Researcher: The site on this archaeal OB domain-containing protein mixes exposed aromatic rings with charged side chains, so an antibody Fv has to cover greasy surface without stranding charges away from water.

The target sequence is: MIQIKISELSVGSSDVSIEGTVAEKGEVREVNTRFGSKKVCDFTIEDDSGKIKFSLWEEAIETAKEGDKVSVAGAYVTEWNGTLQLNIPRNGTFEVKK

The starting Fv, numbered sequentially along each chain, is: VH: QVQLQESGPGLVKPSETLSLTCTVSGGSIDSYEYDWGWIRQPPGKGLEWIGSIYNGEETLYNPSLKSRVTISVDTSKNQFSLKMNSMTAADTAVYYCARLVWFFNRETYKILGAAIDYWGQGTLVTVSS VL: QSALTQPPSVSGAPGQRVAISCTGSSANIESPDGVHWYQQLPRTAPKLLIYGANKRHSGVPDRFSGSQSGTSASLVITGLQPEDEADYFCQSWDDSLKADVFGTGTKVTVL

In silico complex, binder last:
């Protein structure tokens, strides 16, 4: 598991570890899926090298707020409309640091 | 990148139970924006969706197969499995495991659908006495 | 009988345009989940070409395009190449069946 800077991420990066600060918490939205409605919320994490969007789903949404210092492990990177997204699977870790 | 690999027996006797496992590498099966599924293809014929599992818990099954199919997850091994009871000659096919990706539009917060972006290489299962 | 119907085969010479239709119903092709297209080369697993009716998957050449109108979808290959000789399948979620359904498949032959 390699802890790296946000600027070093690329599409297809997996098992990623980063640390940063939650710069923005977006609106909680409901998305209809074939398994029913699911809640999602987009966040922005920032470090000294850059920022990246990430999504939290369901109960995980309530674990973070703007200004929180966070540690992410086991994440993977995708792209949407030219913008990188950090994704945290259920077995990955997302922790608010004290 | 993500790779999927089927494993299991290539020969099953009539009335017996098929058990296949898919090992996922390069990504986690505990993903919120993917579900994990099984598709089969009888030799020389088209594709049939068997079912899929989301978040290790929620399942959807092809209604025509639902009574004899179970899909399950072993998160500790990053694997998901297919169990199909009461096999017959009509069940002879290449079986593929698959990742179904939710193409999610983050401007509108709408799902554009679930498509299969990674397929296993397939394993032939023959049902014969 | 399949919920999504495709012609069994189409053919064209190199450089030509071919189109593959996928005909379904309001329960599948018209659903908000859209239509997806797969290419299956001989003795290999399928691979994703087009998702959401008209969006190309990463790495797919722009000579492949998709469209949808009503209960029909179409995959178009322009500038046909010998390596495009394969089977092509459409796929959609069917909301009345609560199942993913695949089209009957189309063999593309390059003359």

Modeller: Every structure here, and every gain, loss or tie, is a computational estimate, not a measurement. At the start, all three heavy CDRs and light CDR3 meet the target.

Researcher: Does heavy G26A improve or worsen binding?

Modeller: Neither; it is predicted to be neutral. Neither glycine nor alanine makes steady target contact at this CDR1 position, so the baseline stays.

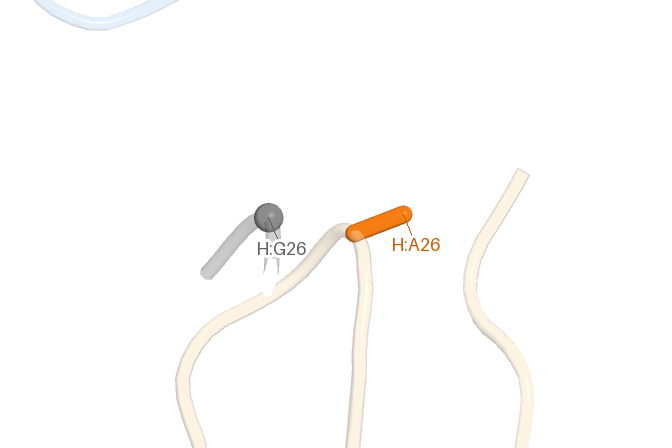
Heavy G26A, with no target residue near enough to draw; close-ups show old side chains gray, new ones orange and target residues blue. Each close-up shows one of several predicted models, with close polar atoms joined by dashes; a bond that most other predictions lack is treated as absent in the text.

Researcher: Which direction does binding move with heavy S31G?

Modeller: Upward in the prediction, making this the baseline. The CDR1 serine grazes target Y76, and glycine grazes Y76 and P89. Heavy D30 and Y32 lose contacts with target R90, so the contacts don't explain the gain.

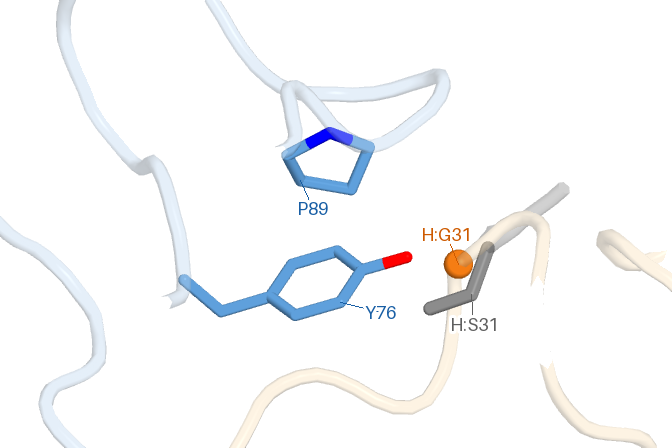
Heavy S31G with target Y76 and P89.

Researcher: Where does heavy Y54R land relative to the baseline?

Modeller: Far below it, as modelled. The CDR2 tyrosine rests against target F35 and K38, while the arginine candidate has no reliable bound arrangement. It probably suffers from losing a ring beside phenylalanine and putting positive charge near lysine.

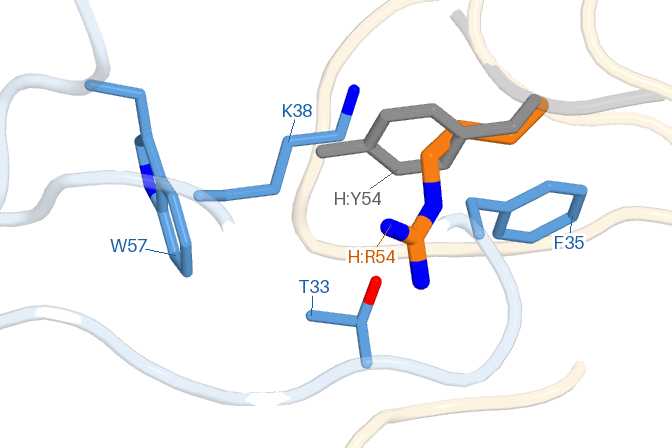
Heavy Y54R with target T33, F35, K38 and W57.

Researcher: Does heavy S52K hold the target more firmly?

Modeller: No, less firmly, by the prediction. Serine in CDR2 only brushes target R34 and F35. Lysine presses against F35, but heavy D35 loses its salt bridge to R34 and heavy W102 leaves F35. Despite gains elsewhere, a long cation seems to disturb this cluster.

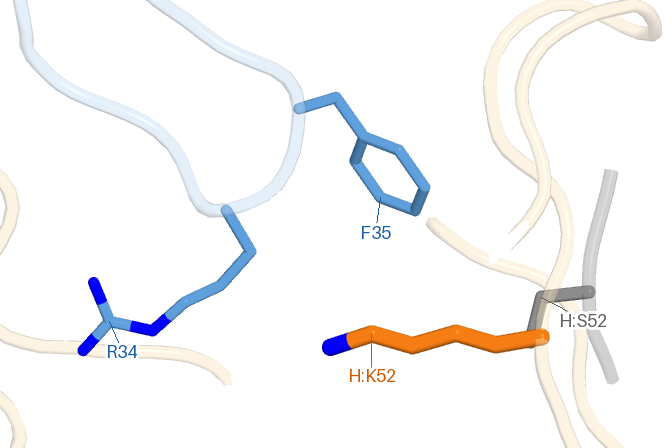
Heavy S52K with target R34 and F35.

Researcher: Would heavy Y109F bind weaker or stronger?

Modeller: Weaker, the model suggests. This CDR3 tyrosine lies against target R29 and V40 and hydrogen-bonds to D42. Phenylalanine touches R29 and D42 but cannot make that bond, which likely matters. The heavy D35 bridge to target R34 also disappears.

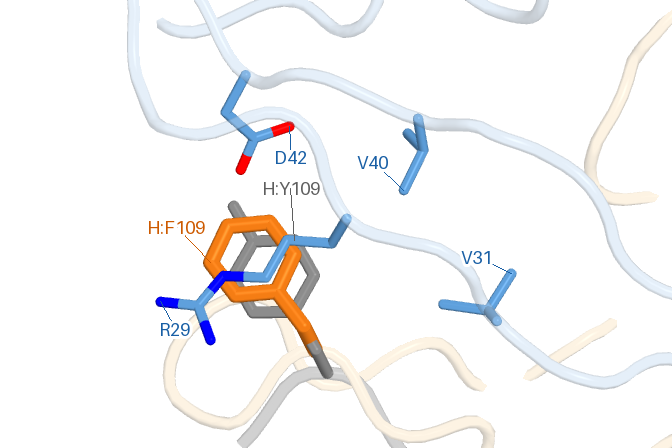
Heavy Y109F with target R29, V31, V40 and D42.

Researcher: Would leaving heavy N55Y off the panel mean missing a better binder?

Modeller: No, predicted binding is about the same. This CDR2 position hydrogen-bonds to target R90 through its backbone, which either residue can supply. The ring adds packing on R90 without evident benefit, so asparagine stays.

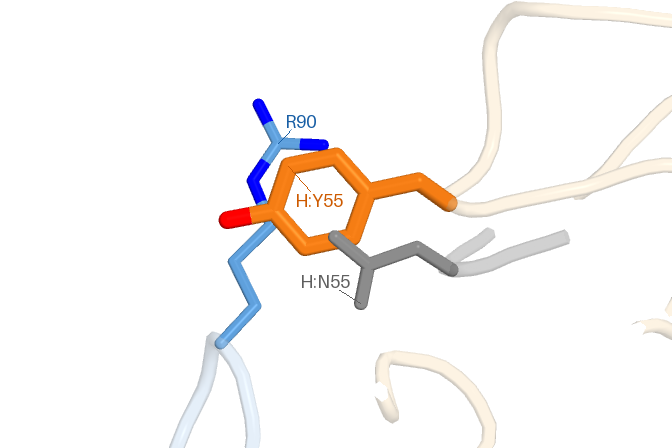
Heavy N55Y with target R90.

Researcher: Does heavy D30L help or hurt?

Modeller: It helps in the prediction and becomes the baseline. The CDR1 aspartate lies against target P89, R90 and N91. Leucine keeps N91 and restores a backbone-to-backbone hydrogen bond with R90, and heavy Y32 regains R90, though heavy R106 loses its bond to target Q85. Leucine may be cheaper to shield from water than a carboxylate.

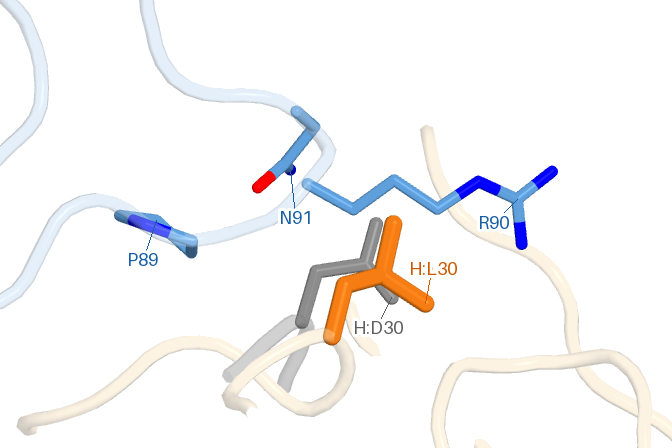
Heavy D30L with target P89, R90 and N91.

Researcher: Which way does binding go with heavy Y32K/Y54L/A114L?

Modeller: Sharply downward, as computed, and the pose shifts. Position 32 trades target W57, P89 and R90 for N91; position 54 keeps F35 but loses K38; position 114 stays on R34. Heavy L30 loses its backbone bond, and heavy E33 approaches the like charge of target D15. Removing both rings may unseat the Fv, but no edit can be blamed alone.

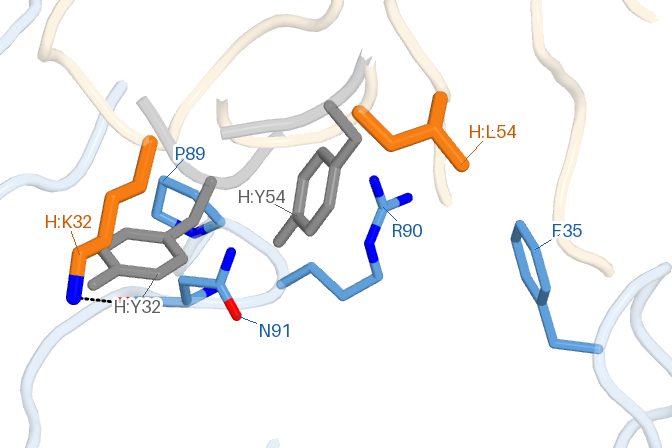
Heavy Y32K and Y54L with target F35, P89, R90 and N91, the old binder overlaid on the new pose.

Researcher: Where does light D33F land?

Modeller: Above the baseline in the prediction, so it is carried forward. The light CDR1 aspartate has no steady contact, whereas phenylalanine lies along target N32, T33 and R34. Covering that stretch plausibly outweighs heavy Y32 slipping off target R90.

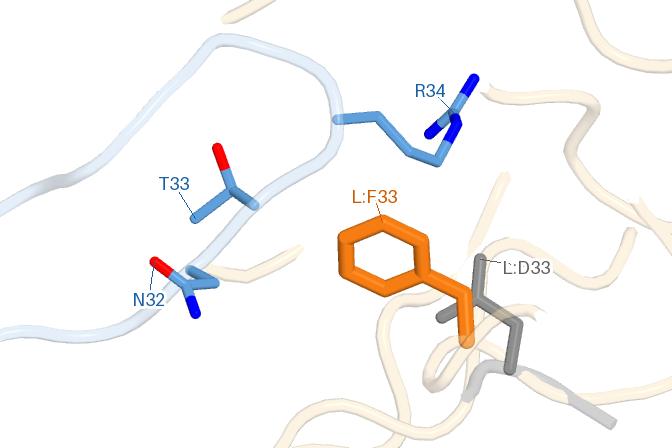
Light D33F with target N32, T33 and R34.

Researcher: Is the target held more firmly with heavy I111S?

Modeller: No, the modelled grip is looser. Isoleucine in CDR3 covers target V31 and T33, while serine merely skims N32. Heavy F104 and R106 also lose packing on target W57 and Q85, so the branched hydrocarbon may brace the loop too.

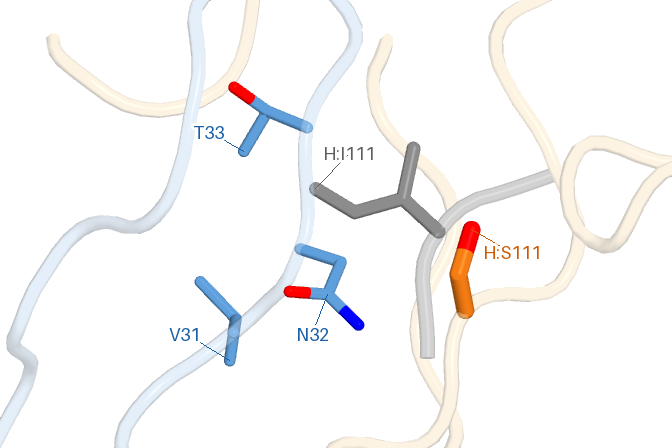
Heavy I111S with target V31, N32 and T33.

Researcher: Would heavy Y34E/L112Y/A114V bind weaker or stronger?

Modeller: Stronger, by the prediction, and all three edits enter the baseline. Position 34 gives up a hydrogen bond to target Y76 for a faint touch, position 112 begins to brush W80, and valine keeps alanine's contact with R34. Heavy F104 gains a backbone bond to target W80, and heavy Y32 returns to R90. CDR3 may sit better, but the credit cannot be divided.

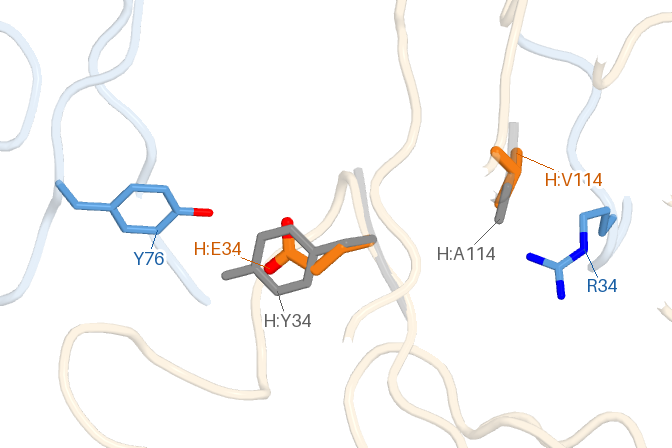
Heavy A114V and Y34E with target R34 and Y76.

Researcher: Would skipping light F33Y mean missing a better binder?

Modeller: No, it is expected to bind similarly. Tyrosine keeps the packing on target T33 and R34 and hydrogen-bonds to the backbone from N32 to R34. Those bonds may only repay the loss of bonds to water. Phenylalanine stays.

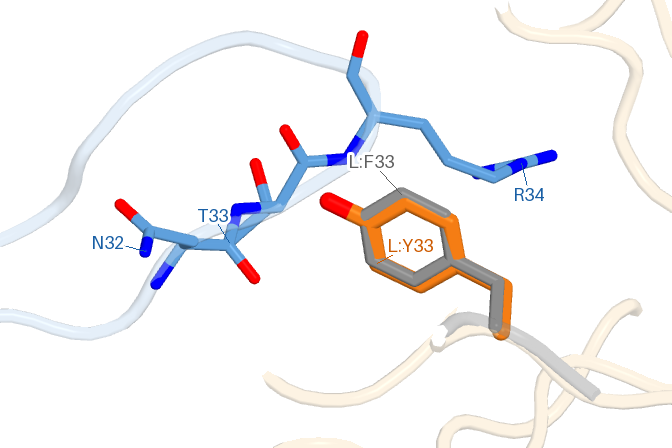
Light F33Y with target N32, T33 and R34.

Researcher: Does heavy S52A improve or worsen binding?

Modeller: Neither, as modelled, so serine remains. Both residues just graze target R34 and F35. Given the lysine result, small size appears to matter more than the hydroxyl.

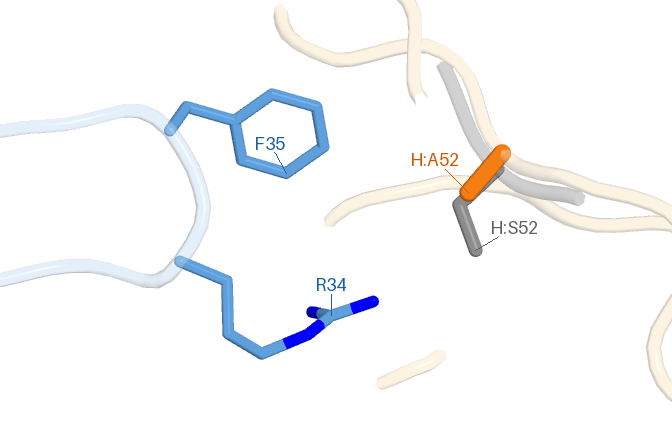
Heavy S52A with target R34 and F35.

Researcher: Which direction does heavy D35E move binding?

Modeller: The prediction stays flat, and the baseline with it. Either acid in CDR1 pairs with target R34 and rests on F35, so the extra methylene seems tolerated.

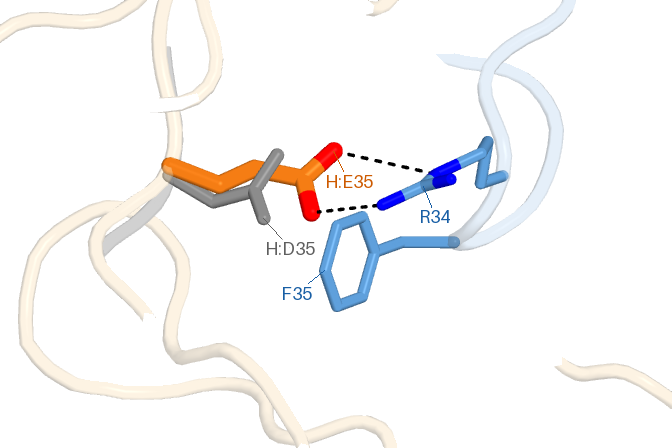
Heavy D35E with target R34 and F35.

Researcher: Where does heavy S28R stand against the baseline?

Modeller: On par, computationally, and it isn't kept. The CDR1 serine touches target P89 and hydrogen-bonds to N91. Arginine reaches Y76 instead, while heavy T75 picks up N91, apparently an even exchange.

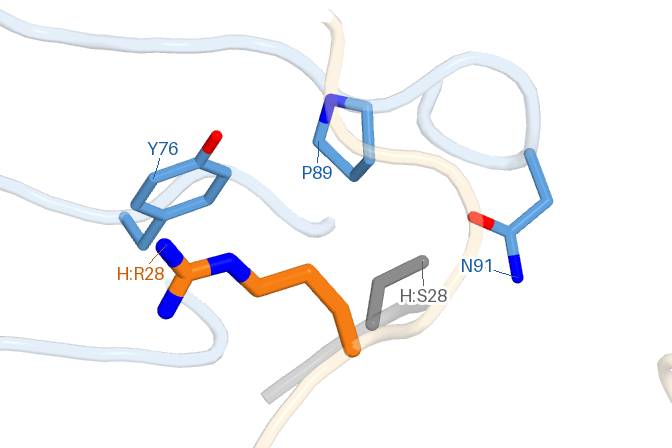
Heavy S28R with target Y76, P89 and N91.

Researcher: Does heavy Y32R give a firmer hold?

Modeller: No, an equally firm one is predicted, so tyrosine stays. Arginine keeps target W57 but drops P89 and R90, and heavy N55 loses a hydrogen bond to R90. Perhaps arginine's flat cation suits the tryptophan ring well enough to compensate.

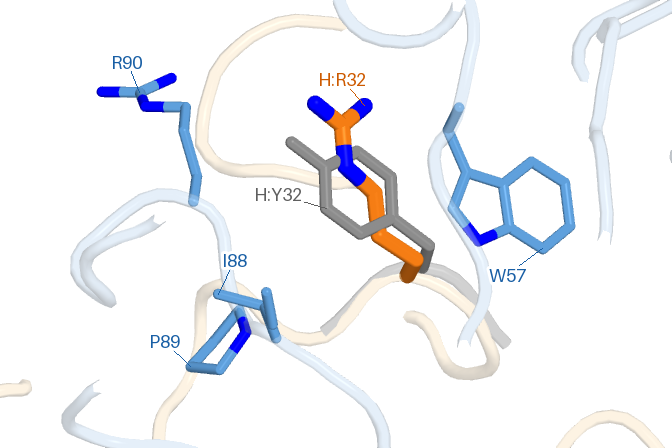
Heavy Y32R with target W57, I88, P89 and R90.

Researcher: Would heavy L30Y/Y109K/Y112P bind weaker or stronger?

Modeller: Weaker is the prediction. Position 30 keeps its contacts, but lysine at 109 abandons target R29, V40 and D42, and proline at 112 brushes N32 and T33 instead of W80. Heavy K110 gains a backbone bond to target N32, while heavy F104 and R106 let go of W80. Losing the tyrosine at 109 fits the earlier phenylalanine result, though proline may also reshape CDR3.

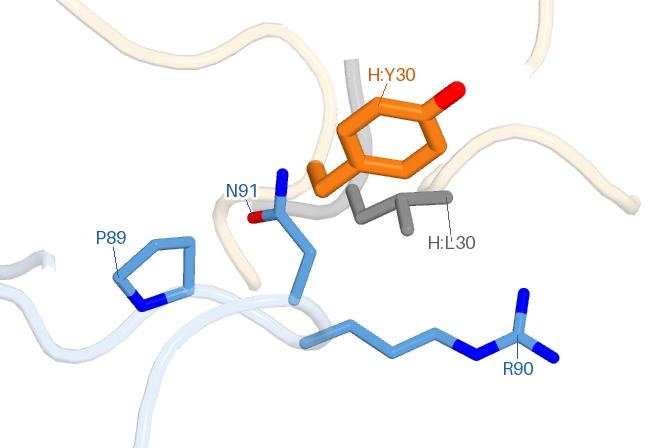
Heavy L30Y with target P89, R90 and N91.

Researcher: Would omitting heavy T108S cost us a better binder?

Modeller: No, computed binding is about equal, and threonine stays. Both residues only skim target R29 from CDR3, so the methyl seems to contribute little.

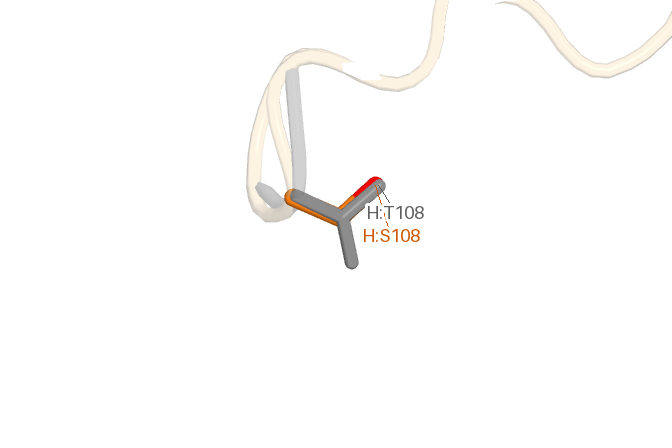
Heavy T108S, with no target residue near enough to draw.

Researcher: Which design comes out best overall?

Modeller: The one carrying heavy D30L/S31G/Y34E/L112Y/A114V and light D33F. It is predicted to bind far better than the start, with a confidently modelled interface.

Its sequence is: VH: QVQLQESGPGLVKPSETLSLTCTVSGGSILGYEEDWGWIRQPPGKGLEWIGSIYNGEETLYNPSLKSRVTISVDTSKNQFSLKMNSMTAADTAVYYCARLVWFFNRETYKIYGVAIDYWGQGTLVTVSS VL: QSALTQPPSVSGAPGQRVAISCTGSSANIESPFGVHWYQQLPRTAPKLLIYGANKRHSGVPDRFSGSQSGTSASLVITGLQPEDEADYFCQSWDDSLKADVFGTGTKVTVL

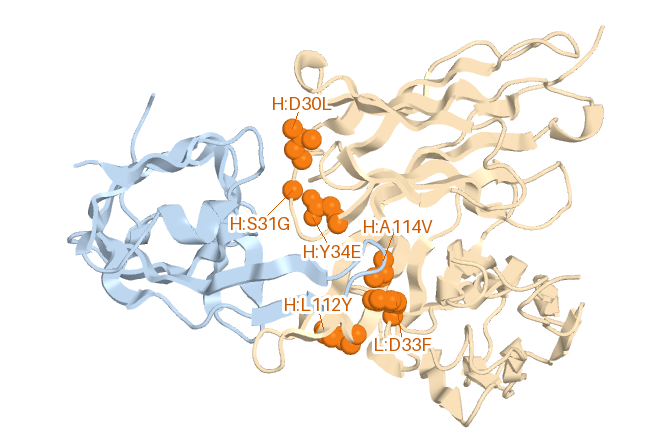
The final complex, with the target pale blue, the binder pale orange and side chains that differ from the start as orange spheres.

Researcher: What does this target want from a binder?

Modeller: The predictions favor surrounding the target's R34 and F35 loop with rings and acids. That means tyrosine at heavy 54, either phenylalanine or tyrosine at light 33, and either acid at heavy 35. Heavy W102, light W93 and light D100 join in, though they go untested.

Along the target's strands, they favor tyrosine at heavy 109, with its hydroxyl on D42, and a hydrophobe such as isoleucine at heavy 111, over V31 and T33. Near target P89 to N91, they prefer leucine to aspartate at heavy 30 and glycine to serine at heavy 31. Heavy E34, Y112 and V114 are supported only as a set.

They argue against a long cation at heavy 52 or 54, and against trimming heavy 109 or 111. Extra contacts alone, as with heavy N55Y or light F33Y, need not raise predicted affinity.